The surface covered by the binder was a patch of strands and an adjoining loop on a META domain-containing protein from Hyphomicrobium. It offered a methionine and a proline among small, polar and positively charged residues.

The target sequence: MRAFEYAAVTTLMALALSGPSASAEEDIQIAGVTWLAEDIGGAGVVDNVASTLVIDAAGRASGSGGCNRFNGMAKIEDAKIAFGPLATSRKMCPPAVMDQERKFLQALERTSSFEIEGTFLRLLGEDGVALLRLVKSE

The starting minibinder, 81 residues long: SEDRYEAILEALKAVAAKGGTKEEIERLQEQLRALYEEDPEAIGKLVAALYAEDPDDEYPEYDPYDAYRFLLRLLEFRADR

Backbone model:
Amino acid sequence: MRAFEYAAVTTLMALALSGPSASAEEDIQIAGVTWLAEDIGGAGVVDNVASTLVIDAAGRASGSGGCNRFNGMAKIEDAKIAFGPLATSRKMCPPAVMDQERKFLQALERTSSFEIEGTFLRLLGEDGVALLRLVKSE
Amino acid sequence: SEDRYEAILEALKAVAAKGGTKEEIERLQEQLRALYEEDPEAIGKLVAALYAEDPDDEYPEYDPYDAYRFLLRLLEFRADR
């Protein structure tokens, strides 16, 4: 008597590993908010000198460097952001205000990504170093 | 003319919003160059209008050359890849 082989149909259920979760950051609300700088390059900000950023739905970037208004463009893709050229008027302010404005605008130009946590926005360089920390302003 | 100014402004708004082909951008840069040569102060007004600044506000005018360079560089930034 020969043993019969049972044709066991082994259904290999390939468990699809849970795919990468959809990036929750797709709903990040960077646009339409006035962001006020709290820190520029780890050096804080000058008292009563507001450096601000607004990005609109079309990617227009504007605000104040501290002395002069600026206008420009931003490209946003997921958590990546790049600022294009920035235009400013040529108003003169005290040296400390001009220094903050220069540092703020340079930090925007060096930005490659962003993170939002609660009411805070961090703009990051290519190496992930925080260049700016901003707070949502009402 | 005012018609040329308005045509340039509308093209700038479109490129700022949606980008543009290389040909569209080169054409617009040539129009900006021609306008800058004829009426440099109009270039600063284009920047203000592009960003919806109130032209009646006491706002410091852009230096015409700085505004011109800015618009040329903005168009390059918005060029399709």

Every structure here, and every gain, loss or tie, was a computational estimate rather than a measurement. Each mutant was built from, and compared with, the best design so far, the parent. Changes were always in the binder, and the residues they touched were the target's.

## A16G + D63F + F70E

In the starting design, A16 rested on the target's M73, D63 grazed R90, and F70, on helix 4, lay across N71, G72, P85, L86 and A87. In the prediction, these changes appeared to compromise binding severely. No reliable pose emerged, so we can only suspect that a charge sat poorly where the ring had been.

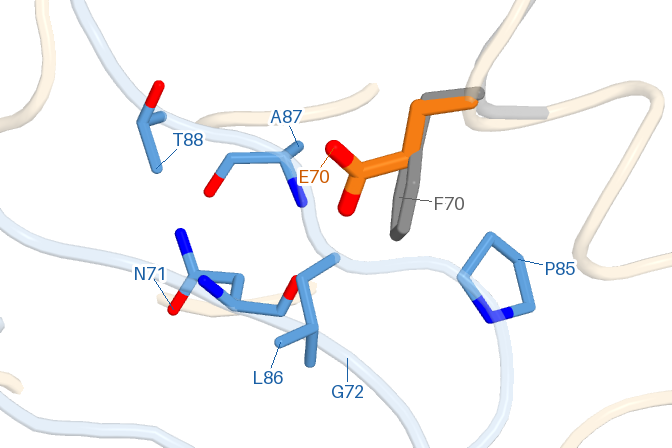
F70E overlaid on the parent's pose, with the old side chain gray, the new one orange, and target residues including N71 and P85 blue. Dashes in these pictures mark polar contacts in a single prediction; the description keeps to bonds found in a majority of the models.

## A16F + F70V

This pair enlarged the alanine facing the target's M73 and shrank the side chain over P85. It appeared highly detrimental to predicted binding. The binder could not be placed with confidence; crowding at 16 or lost coverage at 70 could have been responsible.

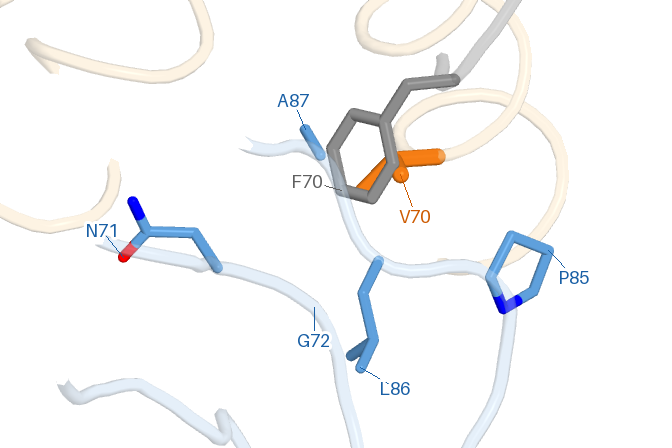
F70V beside target N71, G72 and P85 to A87.

## L50I + F70D + L74K

L50 had brushed the target's R60, F70 had covered the P85 patch, and L74 had leaned on M73. The changes strongly disfavored modelled binding. There was no trustworthy pose, perhaps because two hydrophobic contacts had given way to charges, which are costly to bury.

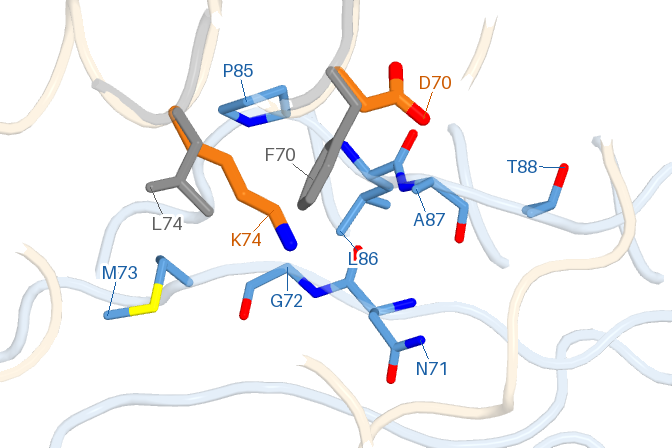
F70D + L74K on the parent's pose, near target M73 and P85.

## Y51G + F70L

Y51, on helix 3, had touched the target's R60, N71 and G72 and hydrogen-bonded to the G72 backbone, while F70 shared N71 and G72. Replacing both was predicted to render the binder far less potent. No convincing complex formed, plausibly because two broad rings were lost with little in return.

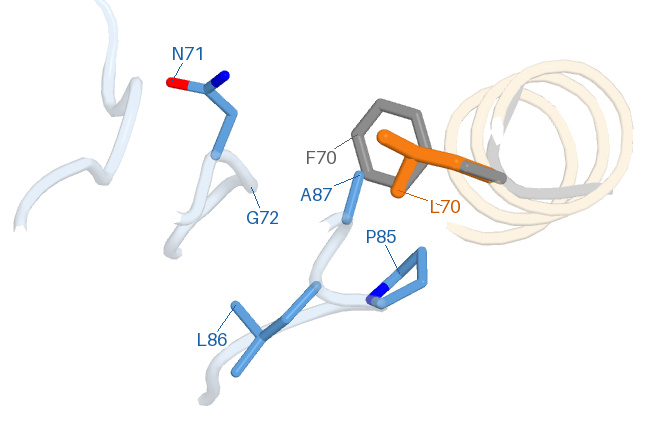
F70L on the parent's pose, against target N71, G72 and P85 to A87.

## A16M + E53H

A16 had touched only the target's M73, and E53, in a loop, had hydrogen-bonded to N71. By the calculation, this pair appeared to boost binding greatly, and the mutant became the parent.

M16 reached both M73 and R60, while H53 merely skimmed D56. Elsewhere, the binder's D63 gained a salt bridge to R90, and its F77 reached A82. Methionine's long, flexible chain may have filled space that alanine left empty, though neither change was tested alone.

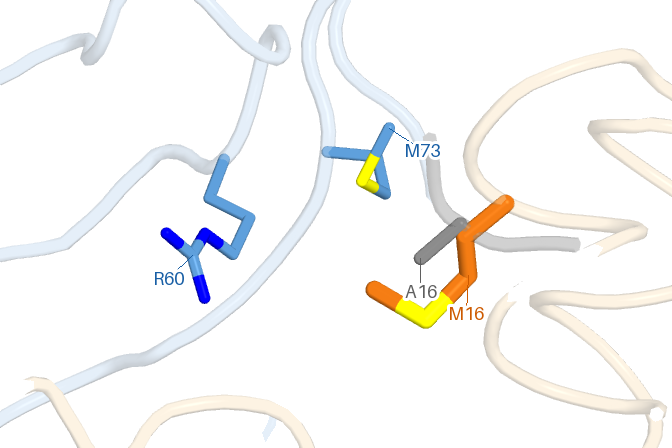
A16M with target R60 and M73.

## Y51F + E61D

Y51F removed the hydroxyl from the tyrosine that bonded to the target's G72, and E61D shortened a loop residue with no lasting contact. The pair appeared very harmful to computed binding. No dependable pose was found, so the contacts could not explain the drop.

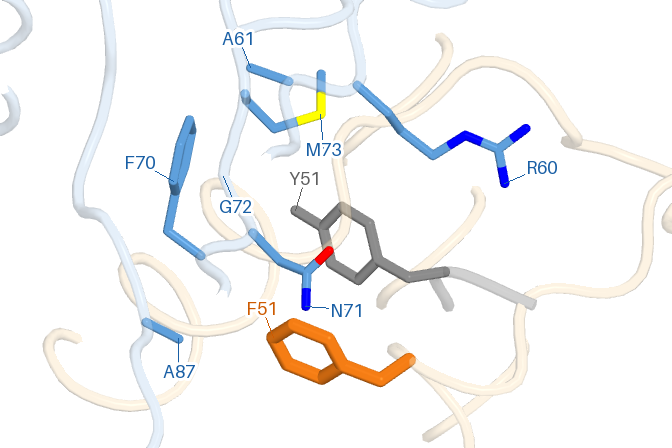
Y51F on the parent's pose, near target R60, N71 and G72.

## Y51F + H53E + R78H

Y51 still lay on the target's R60, N71 and G72, while H53 grazed D56 and R78 grazed K75. Together the changes favored predicted binding, and all three were carried forward.

F51 kept N71 and G72, H78 settled on M73, and the restored E53 formed a salt bridge with R60 despite the like charge of D56 nearby. The binder's M16 lost R60, and its F70 lost N71 and G72. The new contacts probably outweighed those losses, and the hydroxyl at 51 was dispensable in this setting.

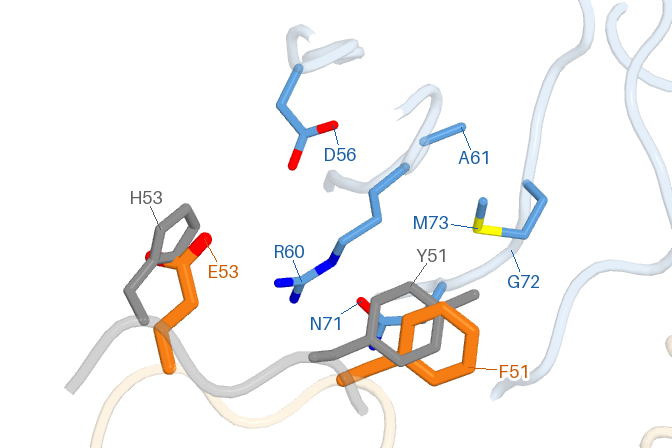
Y51F + H53E among target D56, R60, N71 and G72.

## D63E + D66G + F77N

Both aspartates had formed salt bridges with the target's R90, and F77 had nestled among M73, K75 and A82 to P85. In the model, the changes appeared to weaken binding drastically. No pose was credible. Small, polar asparagine probably could not replace the ring, and disturbing the acids may have added to the cost.

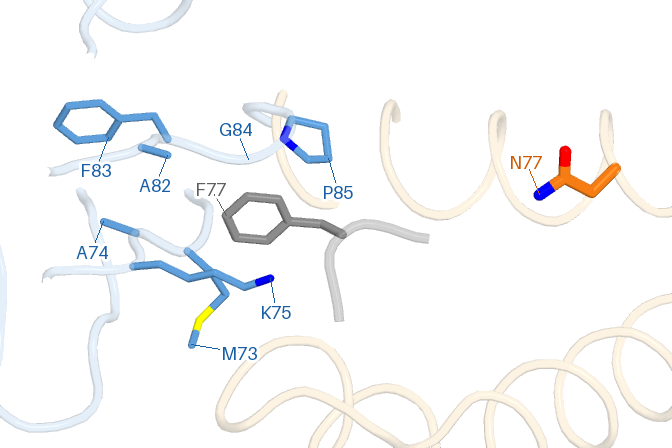
F77N on the parent's pose, amid target M73, K75, F83 and P85.

## F51W + D63E + R73K

F51 had rested on the target's N71 and G72, D63 had paired with R90, and R73 had lain against P85. These conservative changes appeared highly detrimental to modelled binding.

W51 added R60 and M73, and K73 kept P85, but E63 lost the salt bridge. More contact was evidently no guarantee of improvement, and the longer acid may have misplaced its charge.

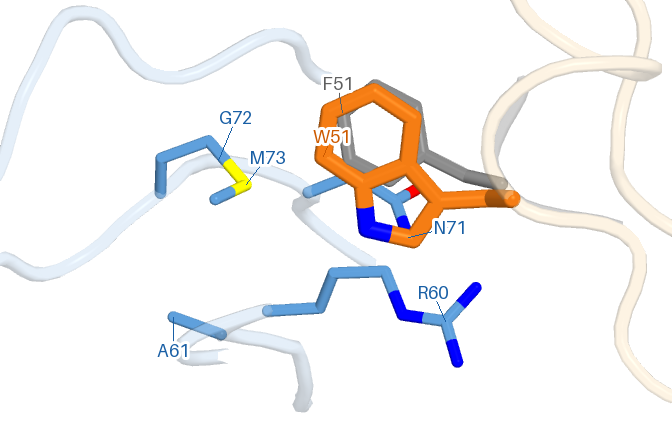
F51W against target R60, N71, G72 and M73.

## Y59E + E61D + D80L

These loop residues had done little: Y59 brushed the target's R69 and N71, E61 brushed S89, and D80 had no steady partner. The changes favored computed binding, giving a new parent.

D61 lay against R90, with both a salt bridge and a hydrogen bond between backbones. The binder's Y62 gained S89, while its D66 let go of R90. Since E59 and L80 made no lasting contact, D61 was the likeliest contributor, although it was not isolated and had earlier appeared in a mutant that fared badly.

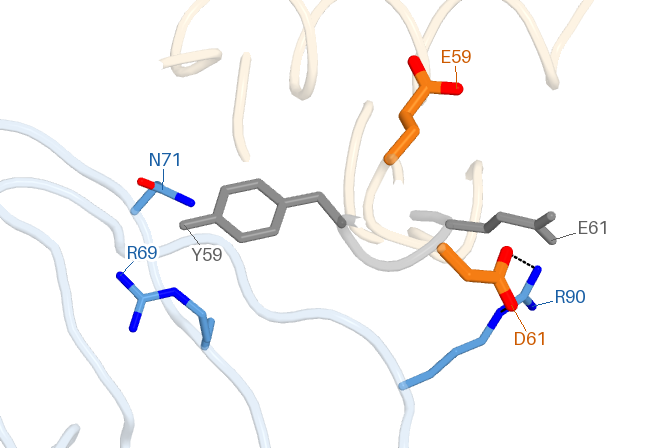
E61D + Y59E with target R69, N71 and R90.

## D61E + F70K + R73L

D61 had held the target's R90, F70 had covered P85 to A87, and R73 had touched P85. The changes were expected to leave the binder much less potent than the parent.

E61 and L73 preserved their contacts, while K70 hydrogen-bonded to the L86 backbone but lost A87. Such modest shifts hardly explained the drop, though a charge on this nonpolar patch may have been costly.

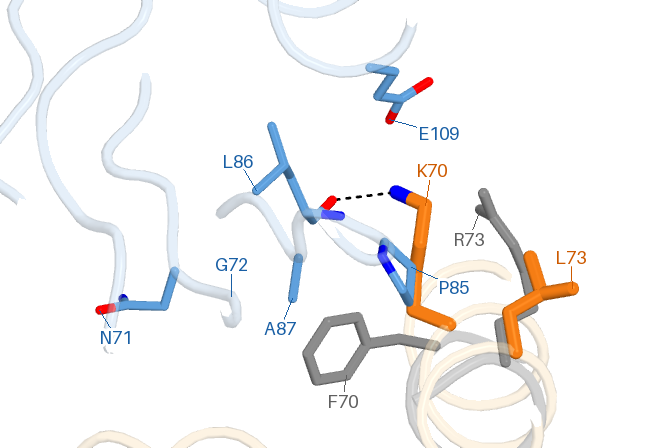
F70K + R73L over target P85, L86 and A87.

## P64W + F70S

P64, in helix 4, had only just reached the target's R90, and F70 had spanned P85 to A87. By the prediction, the pair appeared to compromise binding badly. Without a reliable pose, both the ring's uncompensated loss and the bulky tryptophan remained suspects.

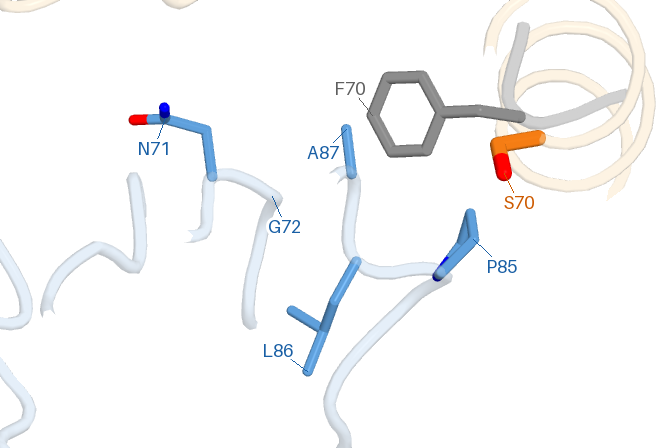
F70S on the parent's pose, beside target P85, L86 and A87.

## L50M + F51Y + F77L

L50's backbone had hydrogen-bonded to the target's R60, F51 had covered N71 and G72, and F77 had filled the site between K75 and P85. The changes appeared detrimental to predicted binding.

The pose shifted. M50 lost steady contact, Y51 touched R60 and N71, and L77 kept only M73. New polar contacts formed elsewhere, but the binder's M16 left M73 and its F70 left P85. Leucine may have been too small to anchor helix 4.

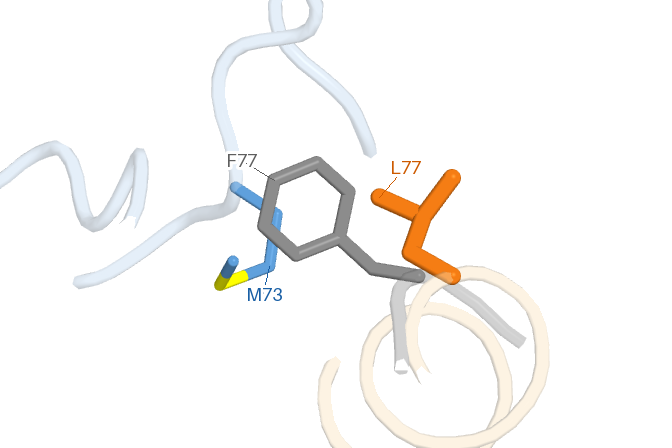
F77L beside target M73, with the parent laid onto the new pose.

## D61E + F70Y

Here the acid holding the target's R90 grew longer, and the ring over P85 to A87 gained a hydroxyl. The pair disfavored binding in the model.

Y70 kept those contacts and hydrogen-bonded to the P85 backbone, but E61 only grazed S89. The binder's D66 regained R90, and its L74 lost M73. Glutamate at 61 had held R90 in an earlier mutant, so it may have been less dependable than aspartate rather than unable to fit.

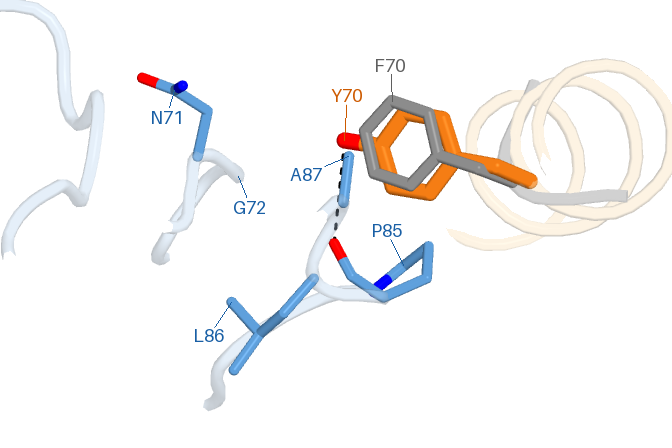
F70Y near target P85, L86 and A87.

## V47K + D63E

V47, on helix 3, had skimmed the target's A87, and D63 had formed a salt bridge with R90. The pair was predicted to make the binder far less potent.

K47 hydrogen-bonded to N71, but E63 and the binder's D61 both lost their salt bridges to R90, although its D66 gained one. The longer acid may have upset the loop, or the lysine may have displaced it.

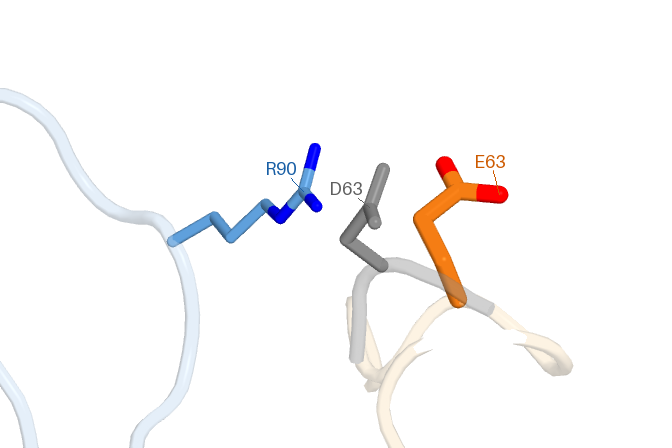
D63E next to target R90.

## Y62W + F70N + R73Y

Y62 had lain along the target's A87 to S89, F70 along P85 to A87, and R73 on P85. By the calculation, the changes appeared neutral for binding, and the parent stayed.

W62 spread to the target's R69, F70 and N71, while Y73 covered M73, G84 and P85. N70 touched A87 and hydrogen-bonded to the backbones of N71 and P85. These gains perhaps offset losing the ring and other contacts, including the binder's D63 salt bridge.

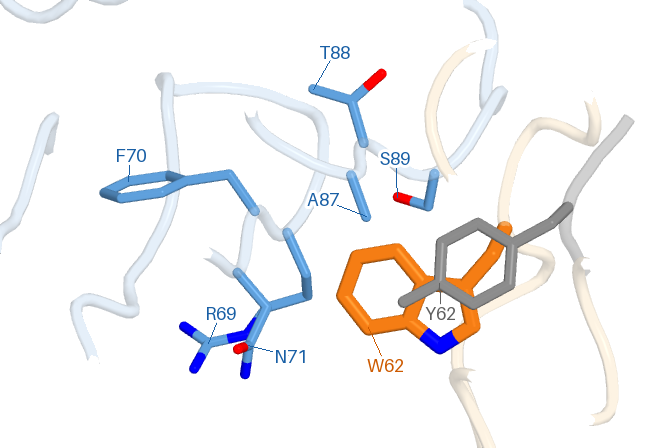
Y62W among target R69, F70, N71, A87 and T88.

## What the target wanted

The best design came from Y59E + E61D + D80L and carried A16M + Y51F + Y59E + E61D + R78H + D80L relative to the start. Its predicted binding was far better than the starting design's, and its interface was modelled with confidence.

Its sequence: SEDRYEAILEALKAVMAKGGTKEEIERLQEQLRALYEEDPEAIGKLVAALFAEDPDDEEPDYDPYDAYRFLLRLLEFHALR

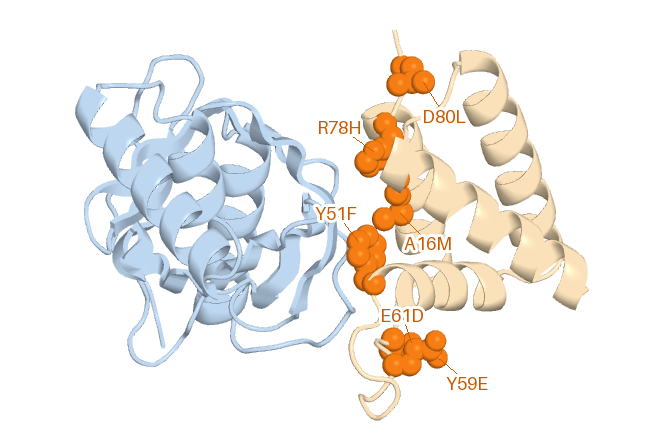
The final complex, with the target pale blue, the binder pale orange, and side chains that differ from the start as orange spheres.

The predictions favored a largely hydrophobic cover over the target's M73 and P85, built around the binder's F77 and supported by its M16, F70, R73, L74 and H78. They favored an aromatic ring at binder position 51, phenylalanine or tyrosine, against the target's N71 and G72, and another at 62 along A87 to S89. For the target's R90, they preferred short acids, the binder's D61 and D63.

They argued against shrinking binder position 77, lengthening those acids, or putting a charge at 70. Giving up phenylalanine at 70 broke even only when new backbone hydrogen bonds came with larger aromatics nearby. Because every mutant combined changes, each of these preferences remained an inference.